The target is an SgcJ/EcaC family oxidoreductase from Sphingomonas.

Target sequence: MIDRAAADALCAALTAAWNAGDGDAFAAVFSPQADFVNVLGHHACGRDEIAAGHRGIFESVYKGSRNRFSVQDLRDLGGLALMHVKASLDVAEGPMAGAHEALMSVIVDDRDGEPCIVALHNTFVREMPDLKRS

Starting nanobody, numbered sequentially along the chain: QVQLVESGGGLVQAGGSLRLSCAASGYTGGFGRMGWYRQAPGKERELVAGIYKSGILTYYADSVKGRFTISRDNAKNTVYLQMNSLKPEDTAVYYCAASKSSSSRDYYWGQGTQVTVSS

In silico complex, binder last:
Amino acid sequence: MIDRAAADALCAALTAAWNAGDGDAFAAVFSPQADFVNVLGHHACGRDEIAAGHRGIFESVYKGSRNRFSVQDLRDLGGLALMHVKASLDVAEGPMAGAHEALMSVIVDDRDGEPCIVALHNTFVREMPDLKRS
Amino acid sequence: QVQLVESGGGLVQAGGSLRLSCAASGYTGGFGRMGWYRQAPGKERELVAGIYKSGILTYYADSVKGRFTISRDNAKNTVYLQMNSLKPEDTAVYYCAASKSSSSRDYYWGQGTQVTVSS
């Protein structure tokens, strides 16, 4: 499996691509057939859909936003790696304005000698909704 | 038959710059990861910088971020380390390292090149 240096390199690449608003650079660290599930449960199938989706949000809801991806933990799955990645997102304006935290489960493969993300599942950190109000 | 040959080391004043080169031969498949390690007297060898085949993914130790830049020329099978704003604590033997994959268990190593930074 990958080491911590490789995991940090992946997060640095995602951070740089997000902060440049570059959806193609963001998708470049994913495998051609990677699965990406966003915070709304929308599933992008493959690198091209991941790129198109990120170009879209960088031109709209997340235009001009800043993000920072950091490795929280890294586990060996017998050839693949599982890492959890924290995202700290700052959105200047619009319906998502403010600071947001997200946690991602990320599967990484390095079988071709270069690490790439094969699956990513993203979740916003939220408080429990008040379900007992009458 | 894999050989890694470093060059570009030497003596430099603090604040100065050096560019290290490492030419790799004897492996037709290309290396997945190349990088630089260093070892100062009485200390353990430490990772300084790494770069993957595509050139997209790079790694730097915190102590060198913003001062050192790693790059790679796949046509020449060569990795470079541009070292700027050198400090006396950068004094070490610098080793080129290469591996077939991002797994770090099987490294090939160069013989090392001395970098000495005087105050």
């Amino acid at each position: 499996m990958i080491d911590r240096a490789a995991a940090d390199a992946l997060c640095a690449a995602l951070t740089a691509a997000w902060n440049a608003g570059d959806g193609d650079a963001f998708a470049a660290v994913f495998s051609p057939q990677a699965d990406f599930v966003n915070v709304l449960g929308h599933h992008a199938c493959g690198r091209d859909e991941i790129a198109a989706g990120h170009r879209g949000i960088f031109e709209s809801v997340y235009k001009g936003s800043r993000n920072r991806f950091s490795v929280q933990d890294l586990r060996d799955l017998g050839g693949l790696a599982l890492m959890h990645v924290k995202a700290s997102l700052d959105v200047a304006e619009g319906p998502m304005a403010g600071a947001h935290e997200a946690l991602m489960s990320v599967i990484v493969d390095d079988r071709d000698g270069e690490p790439c993300i094969v699956a990513l599942h993203n979740t916003f950190v939220r408080e429990m909704p008040d379900l007992k109000r009458s | 038959q894999v050989q890694l040959v470093e060059s570009g080391g030497g003596l430099v004043q603090a604040g100065g710059s050096l560019r290290l080169s490492c030419a790799a031969s004897g492996y037709t498949g290309g290396f997945g990861r190349m990088g630089w390690y260093r070892q100062a007297p009485g200390k353990e060898r430490e990772l300084v910088a790494g770069i993957y085949k595509s050139g997209i993914l790079t790694y730097y130790a915190d102590s060198v971020k913003g001062r050192f830049t790693i790059s790679r020329d796949n046509a020449k099978n060569t990795v470079y380390l541009q070292m700027n704003s050198l400090k006396p604590e950068d004094t070490a033997v610098y080793y080129c390292a290469a591996s077939k994959s991002s797994s770090s268990r099987d490294y090939y190593w160069g013989q090392g090149t001395q970098v000495t930074v005087s105050s």

Every structure and binding outcome here comes from computation, not from experiment.

The first variant carries S54W and Y59W, both in the nanobody's CDR2. S54 hydrogen-bonds to target E114 through backbone and side chain, while Y59 rests against A5 on a target helix. Predicted affinity declines sharply from the starting design, which remains the template. The variant has no reliable binding pose. Tryptophan may crowd a site suited to serine's small hydroxyl, although either substitution could be responsible.

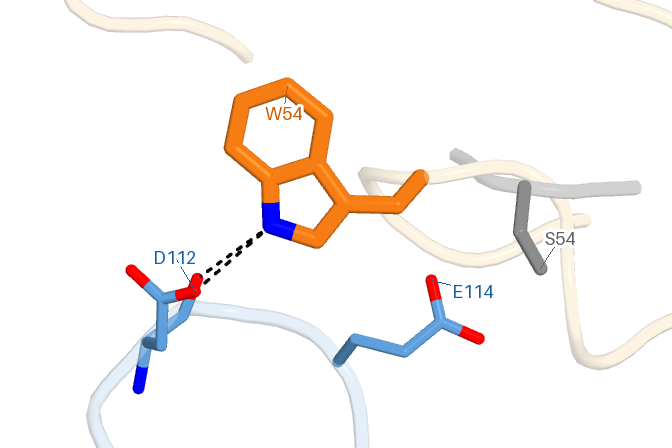
S54W is shown near target D112 and E114, with the old side chain gray, the new one orange and target residues blue. These views use one predicted model apiece and draw its polar contacts as dashes; the text follows the consensus of the predictions, so the two can differ.

L57F is paired with S103Y. In CDR2, L57 nestles against the target's helical A9 and L10 and its loop residue P115; in CDR3, S103 only brushes target M1 and D110. Modelled engagement is greatly reduced, and the template stands. No dependable pose emerges. Phenylalanine preserves hydrophobicity, but its rigid ring may fit this patch poorly, and the added bulk at 103 is equally suspect.

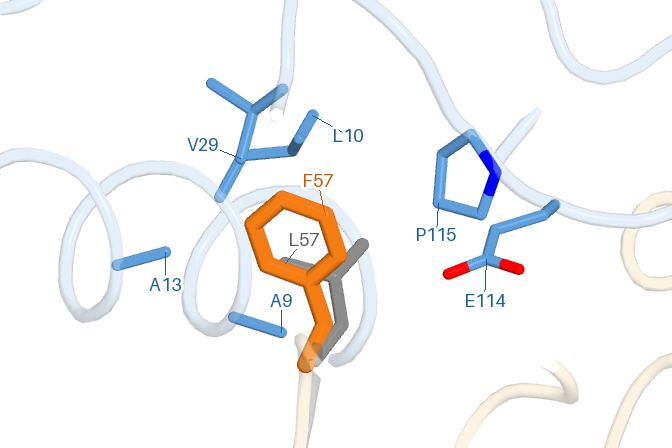
L57F, overlaid on the template's pose, is shown with target A9, L10 and P115.

S103Y appears again, now with T58F in CDR2, where the threonine grazes target A9. This variant is predicted to be a much worse binder than the template and is set aside. Its placement on the target is uncertain. The shared tyrosine could explain both this result and the previous one, but it is never tested alone.

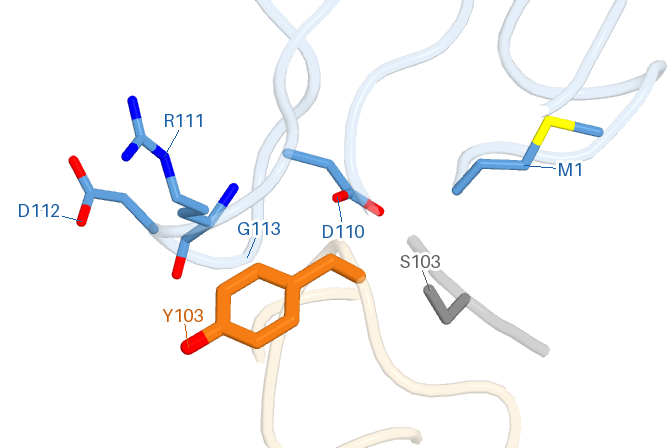
S103Y, overlaid on the template's pose, is shown with target M1 and D110 through G113.

S104I and R105E alter CDR3, where S104 lightly touches target D3 and R105 has no lasting contact. With these substitutions, predicted affinity rises, and the variant becomes the template. Neither new side chain engages the target steadily, so the contacts do not explain the gain. A change in loop conformation or overall charge is possible.

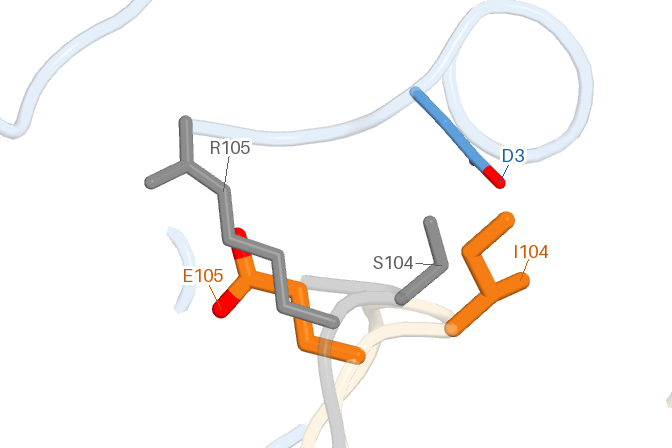
S104I and R105E are shown with target D3.

The next variant combines Y52F in CDR2 with S101G and S102H in CDR3. Y52 lies against target A6, E114 and P115, S101 skims target G113, and S102 both hydrogen-bonds to and leans on target D110. Computed affinity improves on the template, and all three substitutions are carried forward.

F52 retains target A6 and P115 but no longer packs against E114, and G101 makes no steady contact. H102 preserves the interactions with target D110 and also reaches G113. A ring without a hydroxyl may suit the nonpolar alanine and proline, though the credit cannot be divided among the substitutions.

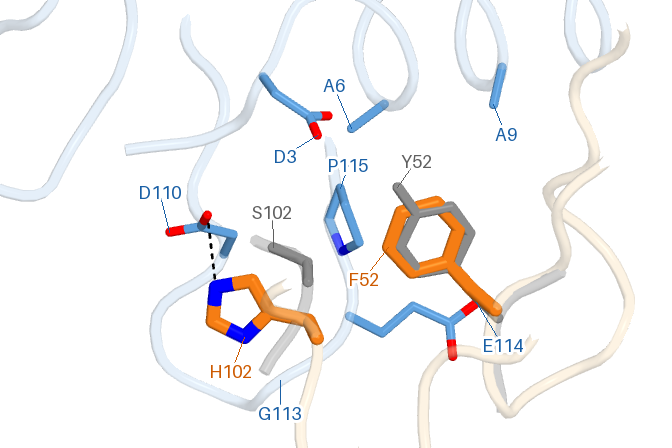
Y52F and S102H are shown with target A6, D110, G113, E114 and P115.

R33G, I56F and L57I are introduced together. R33, in CDR1, forms a salt bridge with target D3; I56, in CDR2, just reaches the target's helical A28 and V29; L57 covers target A9, L10 and P115. Predicted engagement drops far below that of the template, which is retained. No pose can be assigned with confidence. Glycine cannot supply the salt bridge, a plausible cause alongside the reshaping of CDR2.

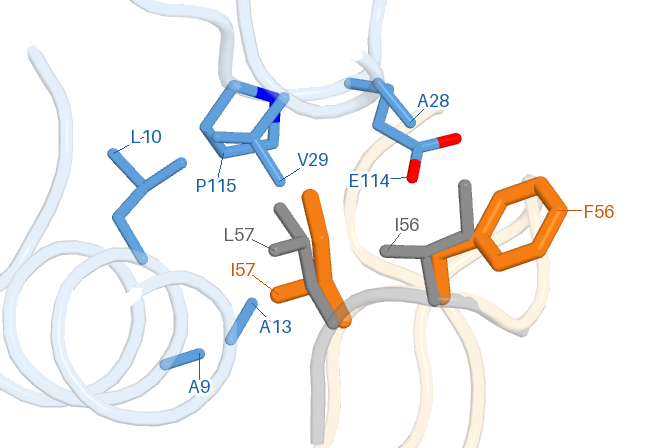
L57I and I56F, overlaid on the template's pose, are shown with target A9, L10, A28, V29 and P115.

F52A with L57I changes the binder residues that share target P115, with F52 also touching A6 and L57 touching A9 and L10. The variant is expected to bind far more weakly than the template and is dropped. It lacks a well-defined pose. Alanine removes the ring, and isoleucine branches closer to the backbone than leucine does, so either could loosen the nonpolar fit.

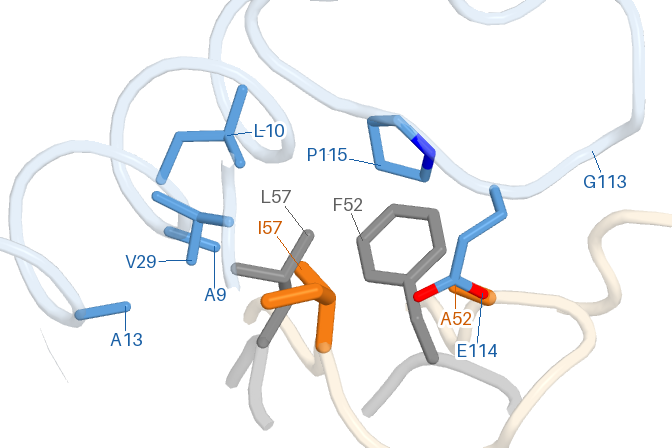
L57I and F52A are shown with target A9, L10 and P115.

R33Y and I56F replace the binder's salt-bridge partner for target D3 and its glancing contact with target A28 and V29. Predicted affinity falls steeply, leaving the template unchanged. The complex is not reliably modelled. Tyrosine can donate a hydrogen bond but has no positive charge to offer aspartate. I56F, however, accompanies both R33 substitutions so far and could also account for the losses.

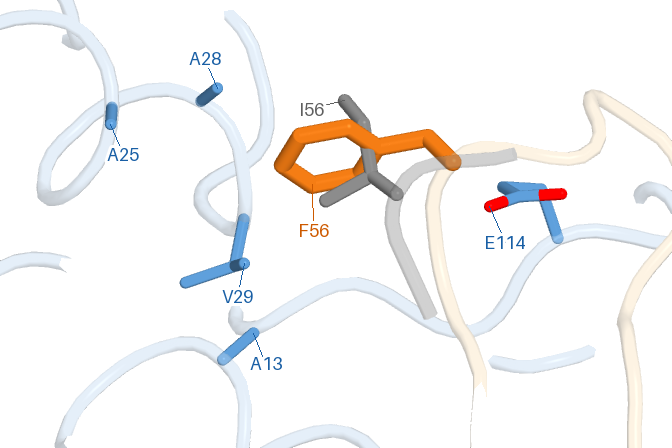
I56F is shown with target A13, A25, A28 and V29.

K53Q, S54R and L57D all fall in CDR2. K53 lightly contacts target E114, S54 hydrogen-bonds to it, and L57 occupies the target's nonpolar patch. The computed result is a large decline in affinity, and the template is kept. No trustworthy pose is found. Aspartate would be costly to bury against target A9, L10 and P115, and arginine, though opposite in charge to E114, may be too long to reproduce serine's geometry.

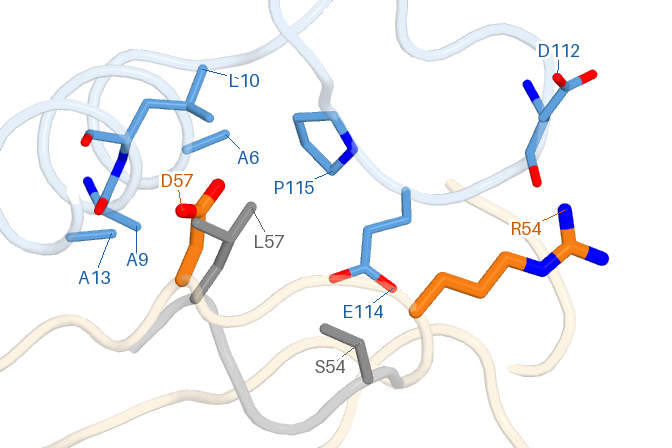
L57D and S54R, overlaid on the template's pose, are shown with target A9, L10, E114 and P115.

S54G is combined with L57F, again changing the serine bonded to target E114 and the leucine beside target A9, L10 and P115. Modelled engagement is much weaker than the template's, so neither is adopted. The binding mode is unresolved. Glycine adds no bulk but lacks the hydroxyl, which suggests that smallness alone may not suffice at 54, although F57 could be the cause instead.

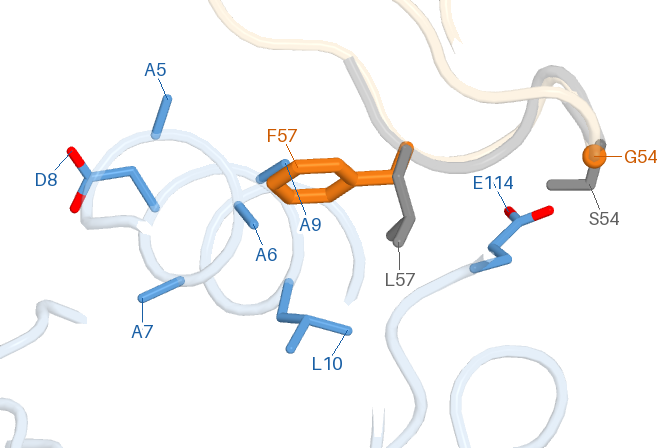
L57F and S54G, overlaid on the template's pose, are shown with target A6, A9, L10 and E114.

F52S, L57K and Y59N act on the binder side chains that cover target A5, A6, A9, L10 and P115; in this template, Y59 touches both A5 and A9. The variant is predicted to be a far poorer binder and is not retained. It has no convincing pose. Polar and charged groups probably cannot repay the cost of shedding water against this largely hydrocarbon surface.

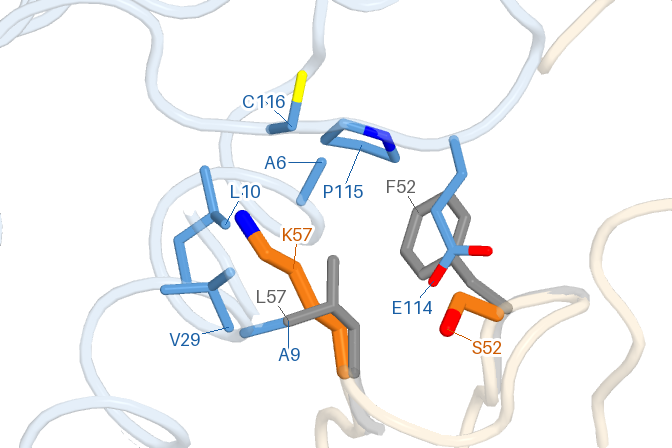
L57K and F52S, overlaid on the template's pose, are shown with target A6, A9, L10 and P115.

S54D and L57P revisit the hydrogen bonding to target E114 and the packing against target A9, L10 and P115. With this pair, expected affinity falls far, and the template holds. The nanobody cannot be placed reliably. Aspartate may repel the target's glutamate, while proline shortens the side chain's reach and could distort the CDR2 backbone.

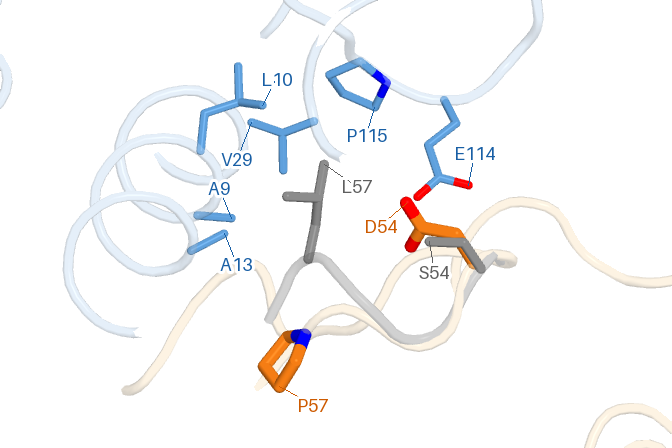
L57P and S54D, overlaid on the template's pose, are shown with target A9, L10, E114 and P115.

F52M is paired with I104H. F52 sits against target A6 and P115, and I104 now makes slight contact with target D3. Computed affinity shows a large decline, and the variant is discarded. Its pose is in doubt. Methionine is hydrophobic but flexible, so a flat ring may matter at 52, as the alanine and serine variants also suggest. An effect of H104 cannot be excluded.

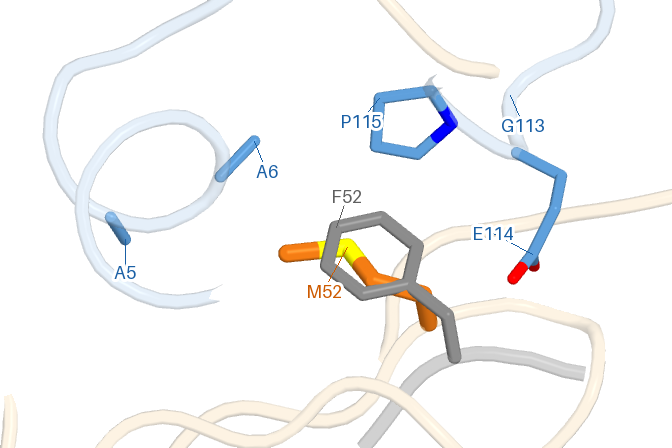
F52M is shown with target A5, A6 and P115.

T58I accompanies H102S, which restores the original serine. T58 grazes target A9, while H102 hydrogen-bonds to target D110 and presses against D110 and G113. Predicted engagement improves, making this variant the template.

I58 still only grazes A9. S102 keeps the histidine's contacts and adds a hydrogen bond to the backbone of target D110. The compact hydroxyl may fit this loop more closely, though I58 could contribute. The earlier gain with H102 may therefore have come from its companion substitutions.

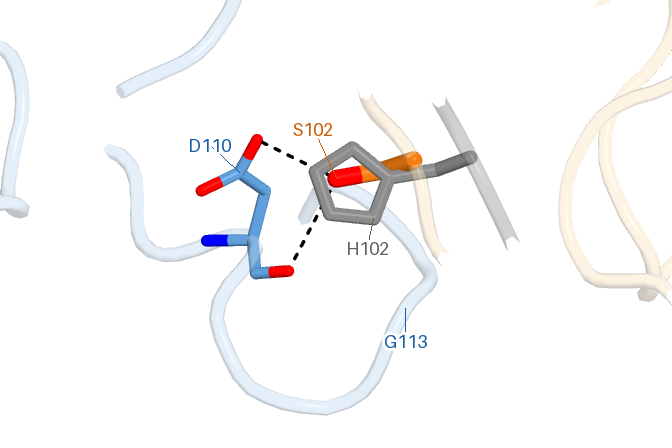
H102S is shown with target D110 and G113.

R33L and I104Q change the binder residues facing target D3, the first through a salt bridge and the second through a faint contact. This variant is predicted to bind far worse than the template and is not adopted.

Neither new residue contacts the target steadily, and the pose shifts: binder Y59 exchanges target A9 for D8, and binder S102 loses its packing against target D110 and G113. With I56 unchanged here, loss of the salt bridge is the feature common to all the R33 variants. It plausibly helps orient the nanobody, though Q104 may share responsibility.

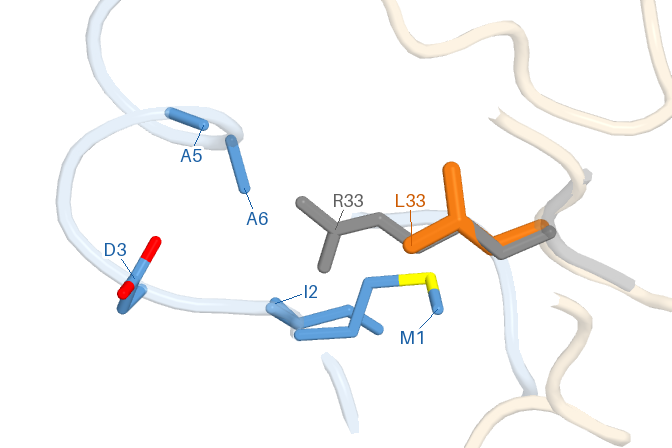
R33L is shown with target M1, I2, D3, A5 and A6.

The best design overall is the template produced by T58I and H102S. It differs from the start by Y52F, T58I, S101G, S104I and R105E, has a confidently modelled interface, and is predicted to bind far better.

Final sequence: QVQLVESGGGLVQAGGSLRLSCAASGYTGGFGRMGWYRQAPGKERELVAGIFKSGILIYYADSVKGRFTISRDNAKNTVYLQMNSLKPEDTAVYYCAASKGSSIEDYYWGQGTQVTVSS

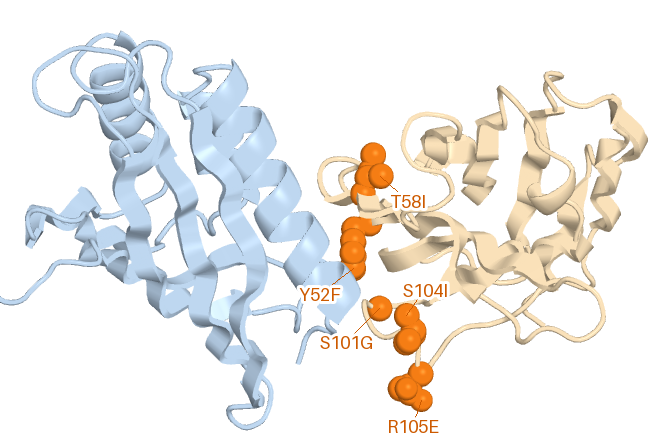
The final complex is shown with the target pale blue, the binder pale orange and side chains that differ from the start as orange spheres.

Against this target, the predictions favor a nonpolar core supported by well-placed polar contacts. The core is an aromatic ring at binder position 52, on target A6 and P115; leucine at 57, on A9, L10 and P115; and tyrosine at 59, on A5 and A9. Around it, binder R33 pairs with target D3, S54 and a backbone hydrogen bond from K53 hold target E114, and S102 hydrogen-bonds to target D110, where histidine is also tolerated.

The predictions disfavor removing the charge at binder position 33, the ring at 52 or the serine at 54. They also disfavor replacing L57, even with another hydrophobic residue, and adding aromatic bulk at 56, 58 or 103. Because substitutions are always tested in combination, these preferences are inferences. The modelled gains come with the main contacts preserved, through small adjustments at 52 and 102 and changes at the peripheral positions 58, 101, 104 and 105.